# Tuning a minibinder against a *Nannocystis* hemerythrin protein

The target was the hemerythrin HHE cation binding domain-containing protein from *Nannocystis*.

Target sequence: MSEPTIWDLLERDHEALGALLADIQAAPEAAARGLLPRFVCELTAHARAKGSVLYGHLLHDERARAQVVEGLEELERIRAAHADLELLPAGDEKWSVRLAALADAVRTHFRVEKTELLALARQALSEVQATELGARYLAERARIKGDLSCFADSR

Starting binder sequence: SNLKDLQEKRAALEKAKADGDKEKAEEIEVSSLVLVIMGGGFKAEDTKTLLALVKKALANDDLDKNYPEIHDMITKKVAELEKEAQ

Backbone model:
């Protein structure tokens, strides 16, 4: 069996993150607040690994550079939306609207990245290169998740 | 930790620049920006040290000449971190 490409791995991660996000949106606020730290941890590891492995690589392609900058701006919008959501006290009537804003920012980023940046990257990279980036992505994501302690109780 | 990761990335960046490895230097700068943007778990005490390290990196004028869009993003993030530290 061939090793997965970075394209395969990013798709799998987007699907997993999307599913967790859907669970959060469907849950009552208390349960959603319990799930949100795991979502943010997984998203952070995904974004850092993707940035380190793929975005840095694509800066050498002038056409892709603008799309890398757009991707970073989208990630900042996600961070800001999450920060705005985290500021709400329990039971605040704006919970659903702010959660929807976070979800929209995440889903927009995944959609735009797939149709624009990743379309360019697929054309610029061979399957061998994509497989090598895939291995690097997995290793970096695992290292970051270990540092973040995504599943550990804090205290 | 996020701070340790950023310190390691900064040391690796200096080495890549000294070696003339432009591609590696670019990768490290982008990954550092992503770390700062998505490092939402930074503790308040880590924020001041992180800000000092990022400000030192920004004092390198080559970033604003070679990658103005990335320089702008880091500059905005520094301003946000400064408000949090106050």
């Amino acid at each position: 069996m061939s090793e997965p490409t970075i394209w395969d791995l990013l798709e799998r991660d987007h699907e997993a993150l999307g599913a967790l996000l859907a669970d959060i949106q469907a849950a009552p606020e208390a349960a959603a607040r319990g799930l949100l730290p795991r979502f943010v941890c997984e998203l952070t590891a995904h974004a850092r690994a993707k940035g380190s492995v793929l975005y840095g690589h694509l800066l050498h392609d002038e056409r892709a550079r603008a799309q890398v900058v757009e991707g970073l701006e989208e990630l900042e919008r996600i961070r800001a939306a999450h920060a705005d959501l985290e500021l709400l006290p329990a039971g605040d009537e704006k919970w659903s609207v702010r959660l929807a804003a976070l979800a929209d920012a995440v889903r927009t980023h995944f959609r735009v990245e797939k149709t624009e940046l990743l379309a360019l990257a697929r054309q610029a990279l061979s399957e061998v290169q994509a497989t090598e980036l895939g291995a690097r992505y997995l290793a970096e994501r695992a290292r970051i998740k270990g540092d973040l302690s995504c599943f550990a109780d804090s205290r | 930790s996020n701070l340790k990761d950023l310190q390691e990335k900064r040391a690796a960046l200096e080495k890549a620049k000294a070696d003339g490895d432009k591609e590696k230097a670019e990768e490290i700068e982008v990954s550092s920006l992503v770390l700062v943007i998505m490092g939402g778990g930074f503790k308040a005490e880590d924020t001041k040290t992180l800000l000092a390290l990022v400000k030192k990196a920004l004092a390198n004028d080559d970033l604003d000449k070679n990658y103005p869009e990335i320089h702008d993003m880091i500059t905005k993030k520094v301003a946000e971190l400064e408000k949090e530290a106050q």

All structures and effects on binding described here were computed, not measured.

## 1. I37V

The first variant, I37V in the binder's second helix, was a poorer predicted binder than the starting design, which remained the baseline. I37 had rested against target L75 and E76, whereas the valine variant could not be placed with confidence. Valine keeps isoleucine's branching but is one carbon smaller, so it may have fallen short of those neighbours.

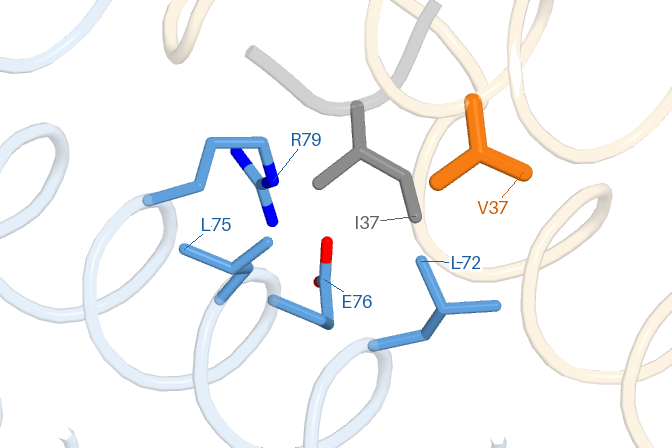
I37V near target L72, L75, E76 and R79, with the old side chain in gray, the new one in orange and target residues in blue. Only one of the repeated predictions is pictured each time, with dashes for its possible hydrogen bonds; the text goes by what most predictions agree on, which may be fewer bonds.

## 2. E27L

With E27L, also in helix 2, computed binding went down sharply. Binder E27 had lain against target G56 and formed a salt bridge with target R136, and no reliable pose emerged with leucine. A hydrocarbon side chain cannot pair with arginine, which may explain part of the loss.

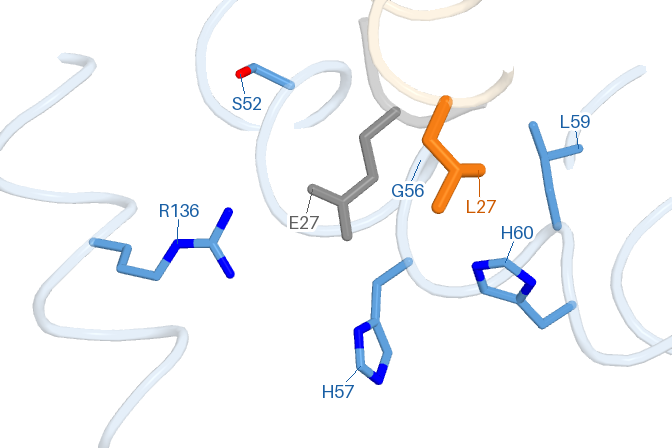
E27L laid onto the earlier design's pose, near target S52, G56, H57, L59, H60 and R136.

## 3. E27H

E27H came out far behind the baseline in the prediction. Its position on the target was uncertain. Histidine can form hydrogen bonds but is mostly uncharged at neutral pH, so polarity alone seemed unable to replace glutamate beside target G56 and R136.

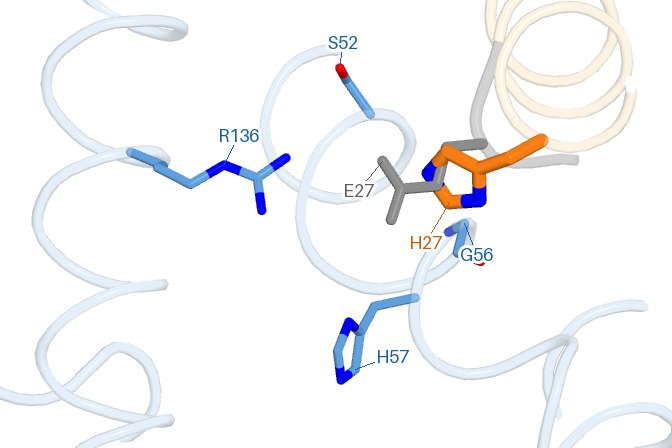
E27H laid onto the earlier design's pose, near target S52, G56, H57 and R136.

## 4. E27R

The charge reversal E27R underperformed badly in silico, and the starting design stayed the baseline. Again there was no dependable complex to inspect. Arginine would have brought a bulky, positive group toward target R136, plausibly turning an attraction into a repulsion.

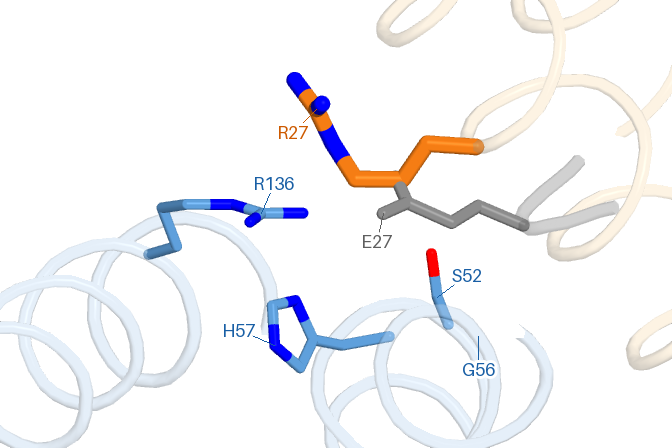
E27R with target S52, G56, H57 and R136.

## 5. K77I

K77I, in helix 4, had a positive predicted effect and became the new baseline. Binder K77 had made a salt bridge with target E76 but also sat near the positive target R79. Isoleucine only grazed E76, while binder E27 gained contact with target H60. Relief from the repulsion may have outweighed the lost bridge, a reminder to judge a charged residue by all its neighbours.

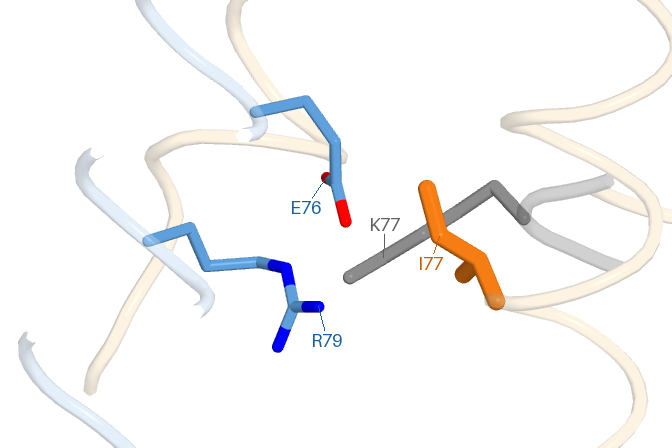
K77I beside target E76 and R79.

## 6. I37A

Made on the K77I baseline, I37A gave a much poorer predicted binder and was dropped. Alanine removed most of the side chain that had met target L75 and E76, and the variant had no trustworthy pose. Together with the valine result, this suggested that the site needed isoleucine's bulk.

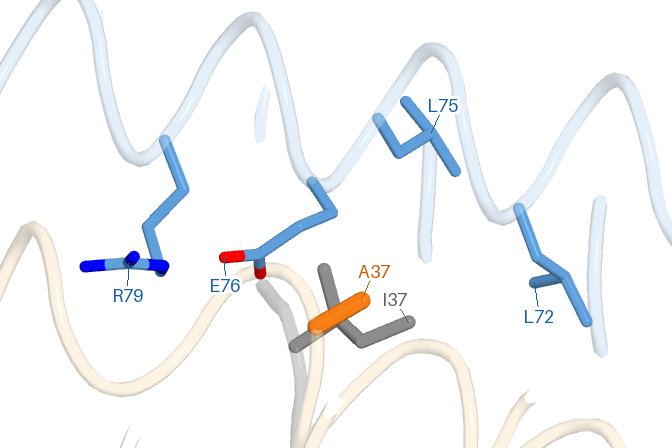
I37A near target L72, L75, E76 and R79.

## 7. V30A

Computed binding fell steeply with V30A in helix 2, so valine stayed. Binder V30 had nestled against target Y55, G56 and L59; the alanine variant could not be positioned reliably. Because glycine has no side chain, it leaves a hollow on a helix, and valine probably filled this one better than a lone methyl group could.

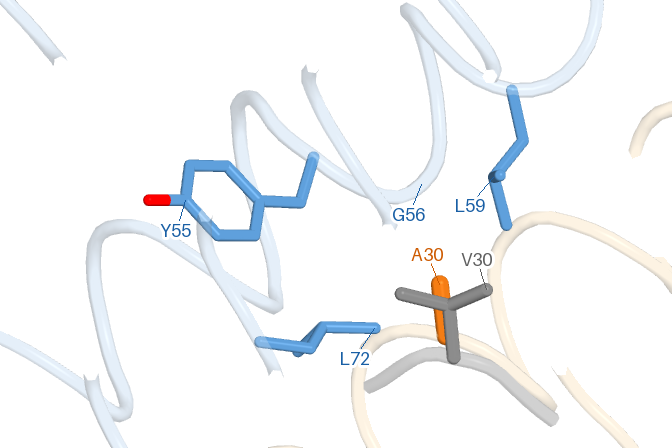
V30A among target Y55, G56, L59 and L72.

## 8. K9Y and Y67N

This variant combined K9Y in helix 1 with Y67N in helix 4, and it came out ahead in the prediction. Binder K9 had only brushed target S52, whereas Y9 formed a hydrogen bond with target R48. Binder Y67 had leaned on target L59, R65 and V69, while the smaller N67 scarcely reached the latter two.

Elsewhere, binder S31 gained a hydrogen bond to target S52, binder L63 met target L59, and binder V34 lost contact with target G51. A neutral hydrogen-bonding group may have suited the surroundings of R48 better than lysine, but neither change was tested alone. Both joined the baseline.

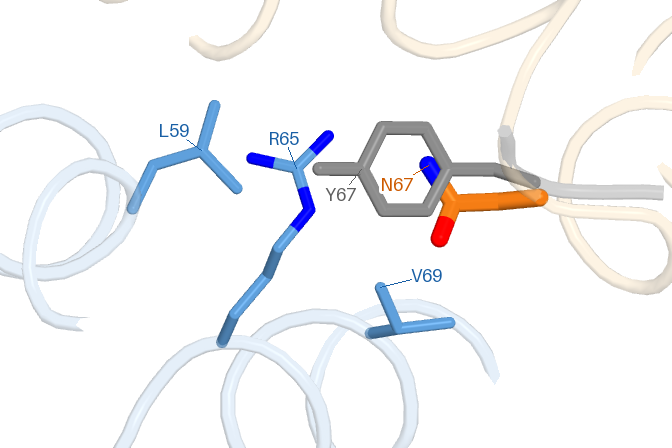
Y67N near target L59, R65 and V69.

## 9. D5E

The predicted effect of D5E, in helix 1, was negative, and the baseline was unchanged. Both acids formed salt bridges with target R48 and R143 and lay near the negative target D147. The longer glutamate also approached target E140, so its extra reach seemed to add repulsion without adding a partner.

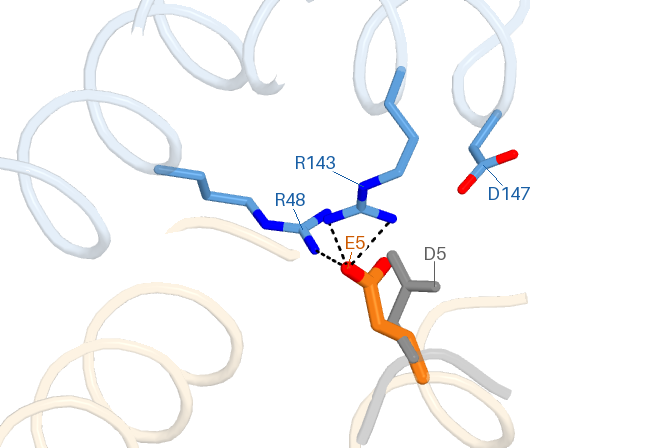
D5E with target R48, R143 and D147.

## 10. E27D

E27D underperformed the baseline in silico and was set aside. In this baseline, binder E27 touched target G56 without the earlier bridge to R136. Aspartate kept that contact and added a hydrogen bond to target H60, so the contacts did not explain the decline. Still, the loss was milder than with leucine, histidine or arginine, suggesting that negative charge mattered here.

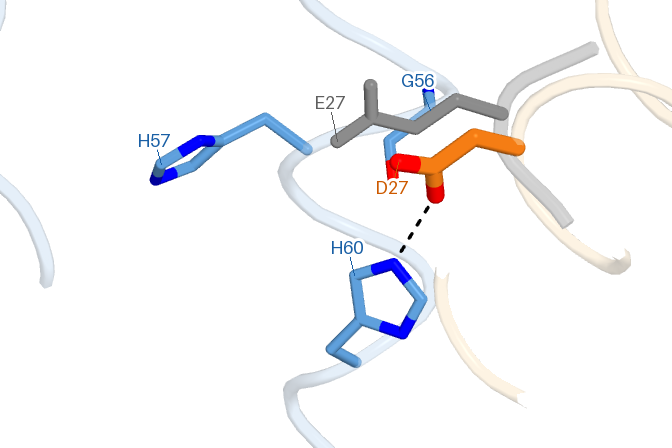
E27D near target G56, H57 and H60.

## 11. D5E, E23N and T47I

Together, D5E, E23N in helix 2 and T47I in helix 3 made a better predicted binder, and all were carried forward. Binder E5 kept the bridge to target R48, lost the one to R143 and stayed near D147. Binder N23, like the glutamate before it, touched and hydrogen-bonded to target H60. Binder T47 had lacked a consistent partner, but I47 lay against target E76 and R79, whose side chains offer nonpolar stems beneath their charged tips.

The pose also shifted. Binder L33 and L51 met target L72, and L51 also reached E76, while binder V34, L63 and I70 parted from target L75, L59 and V69, respectively. Drawing helix 3 into the interface may have helped, though no single change could be credited. D5E had been unfavorable alone, so it was either outweighed or behaved differently in the new pose.

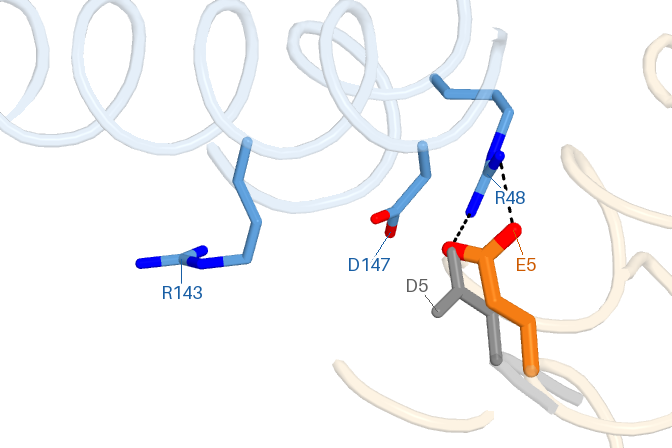
D5E in the combined variant, with target R48, R143 and D147.

## 12. E27L

Tried again on the new baseline, E27L had a strongly negative predicted effect and was discarded. Binder E27 had once more been touching target G56 and bridging to R136, and leucine again left the pose unresolved. The preference for glutamate had apparently survived the shift.

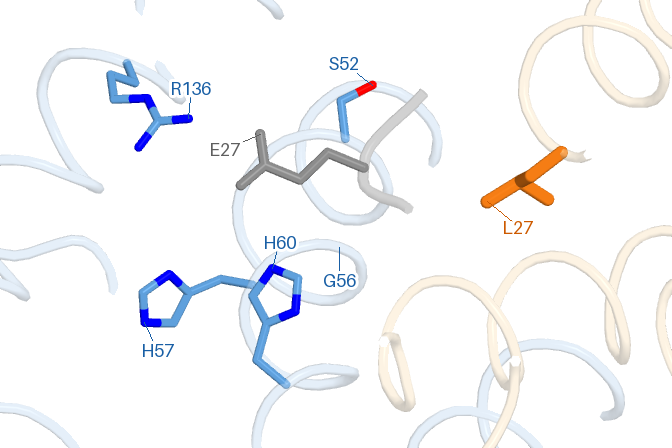
E27L laid onto the preceding baseline's pose, near target S52, G56, H57, H60 and R136.

## 13. S32A

Computed binding went up with S32A in helix 2, which entered the baseline. Neither side chain made lasting contact with the target. Nearby, however, binder E26 gained a salt bridge with target R65, and binder E27 and V34 settled against target H60 and L75, respectively, while binder I37 lost contact with target E76. Alanine favors helices more than serine does, so it may have acted indirectly by steadying this one.

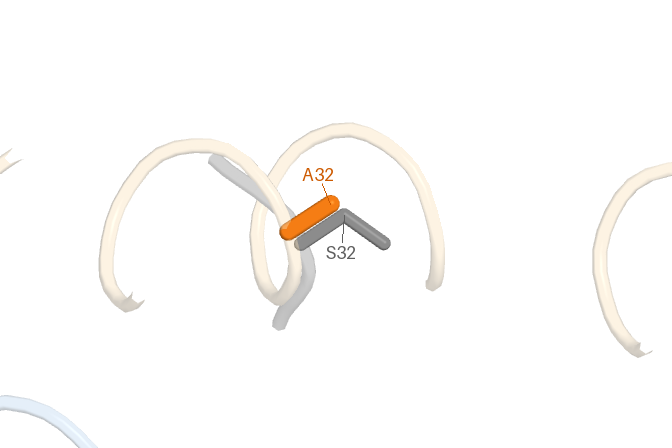
S32A, with no target residue close enough to be drawn.

## 14. L35I

L35I, in helix 2, finished far behind in the prediction and was not kept. Both isomers rested against target R48. Binder M38 lost its backbone hydrogen bond with target T44, although binder K48 also moved away from the like-charged target R79. Isoleucine branches closer to the backbone and may have disturbed local packing, but the contacts hardly accounted for so large a drop.

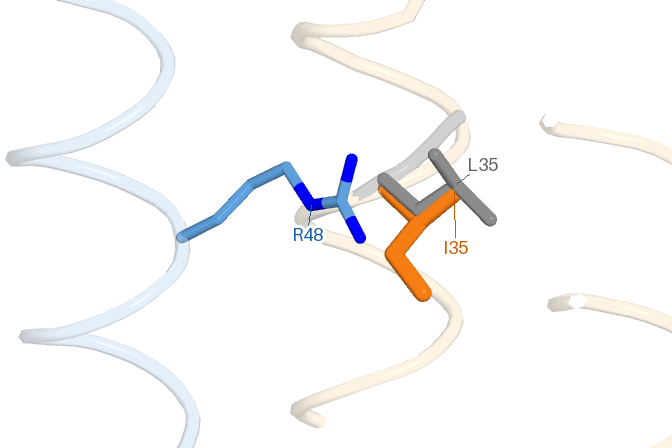
L35I beside target R48.

## 15. N66D

N66D in helix 4 produced a far poorer predicted binder, leaving the baseline in place. Neither residue held a steady contact with the target, yet the pose moved. Binder E27 regained its bridge to target R136 and binder V30 met target G51 and G56, while binder N23 and E27 lost their packing against target H60, and E27 its hydrogen bond there. The added charge may have favored an arrangement that held H60 less well.

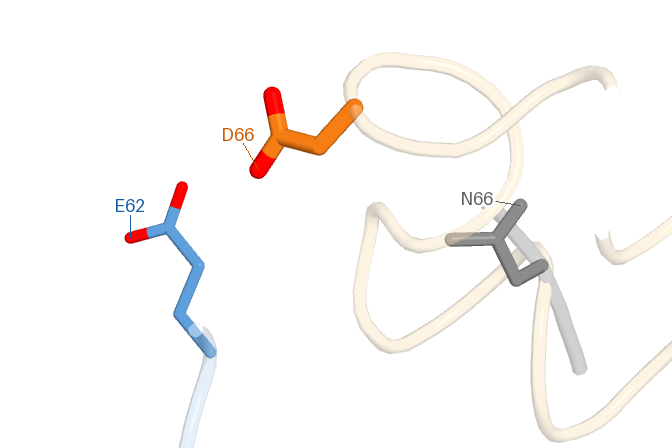
N66D near target E62, with the old binder laid onto the new pose.

## 16. K65E

K65E, also in helix 4, left computed binding about the same and was not adopted. Neither lysine nor glutamate engaged the target consistently, which probably explained why even a charge reversal was tolerated.

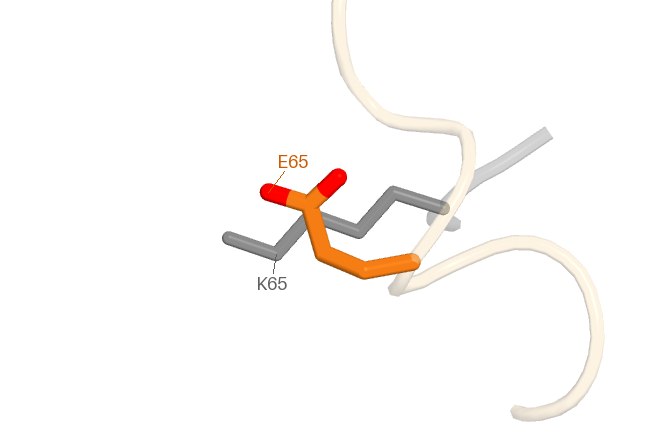
K65E, with no target residue near enough to be drawn.

## The final design and what the target favored

The best design was variant 13, a far better predicted binder than the start, with a confidently modelled interface. It carried D5E, K9Y, E23N, S32A, T47I, Y67N and K77I.

Final binder sequence: SNLKELQEYRAALEKAKADGDKNKAEEIEVSALVLVIMGGGFKAEDIKTLLALVKKALANDDLDKNNPEIHDMITKIVAELEKEAQ

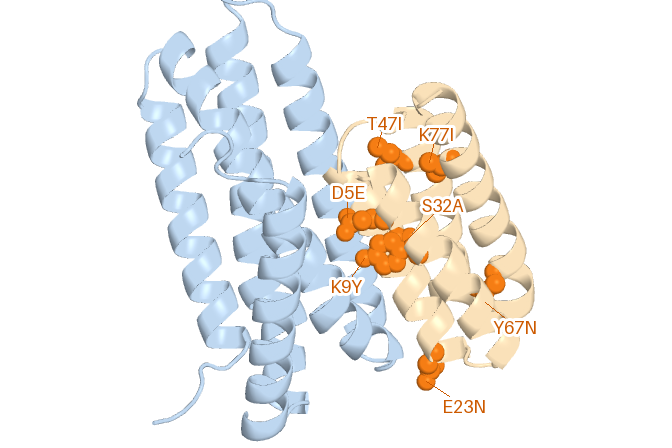
The final complex, with the target in pale blue, the binder in pale orange and side chains that differ from the start as orange spheres.

The predictions favored a hydrophobic face on binder helix 2: V30 against target L59, L33 against L72, V34 and L35 against R48, I37 against L75 and R79, and M38 among L43, T44, A47 and L75. Helix 3 extended this surface with I47, L51 and L58, while helix 4 no longer made steady contacts.

Around that core, they favored well-matched polar groups. Binder E5 paired with target R48 and R143, binder E26 with target R65, and binder K55 with target E73, while binder N23, E26 and E27 gathered around target H60. Glutamate beat every alternative tried at binder position 27, even though its bridge to target R136 came and went. Alanine was preferred to serine at position 32, and isoleucine to lysine at 77.

The binder changes to avoid, according to the predictions, were shrinking V30 or I37, moving the branch point of L35, shortening E27 or removing its negative charge, and placing aspartate at position 66.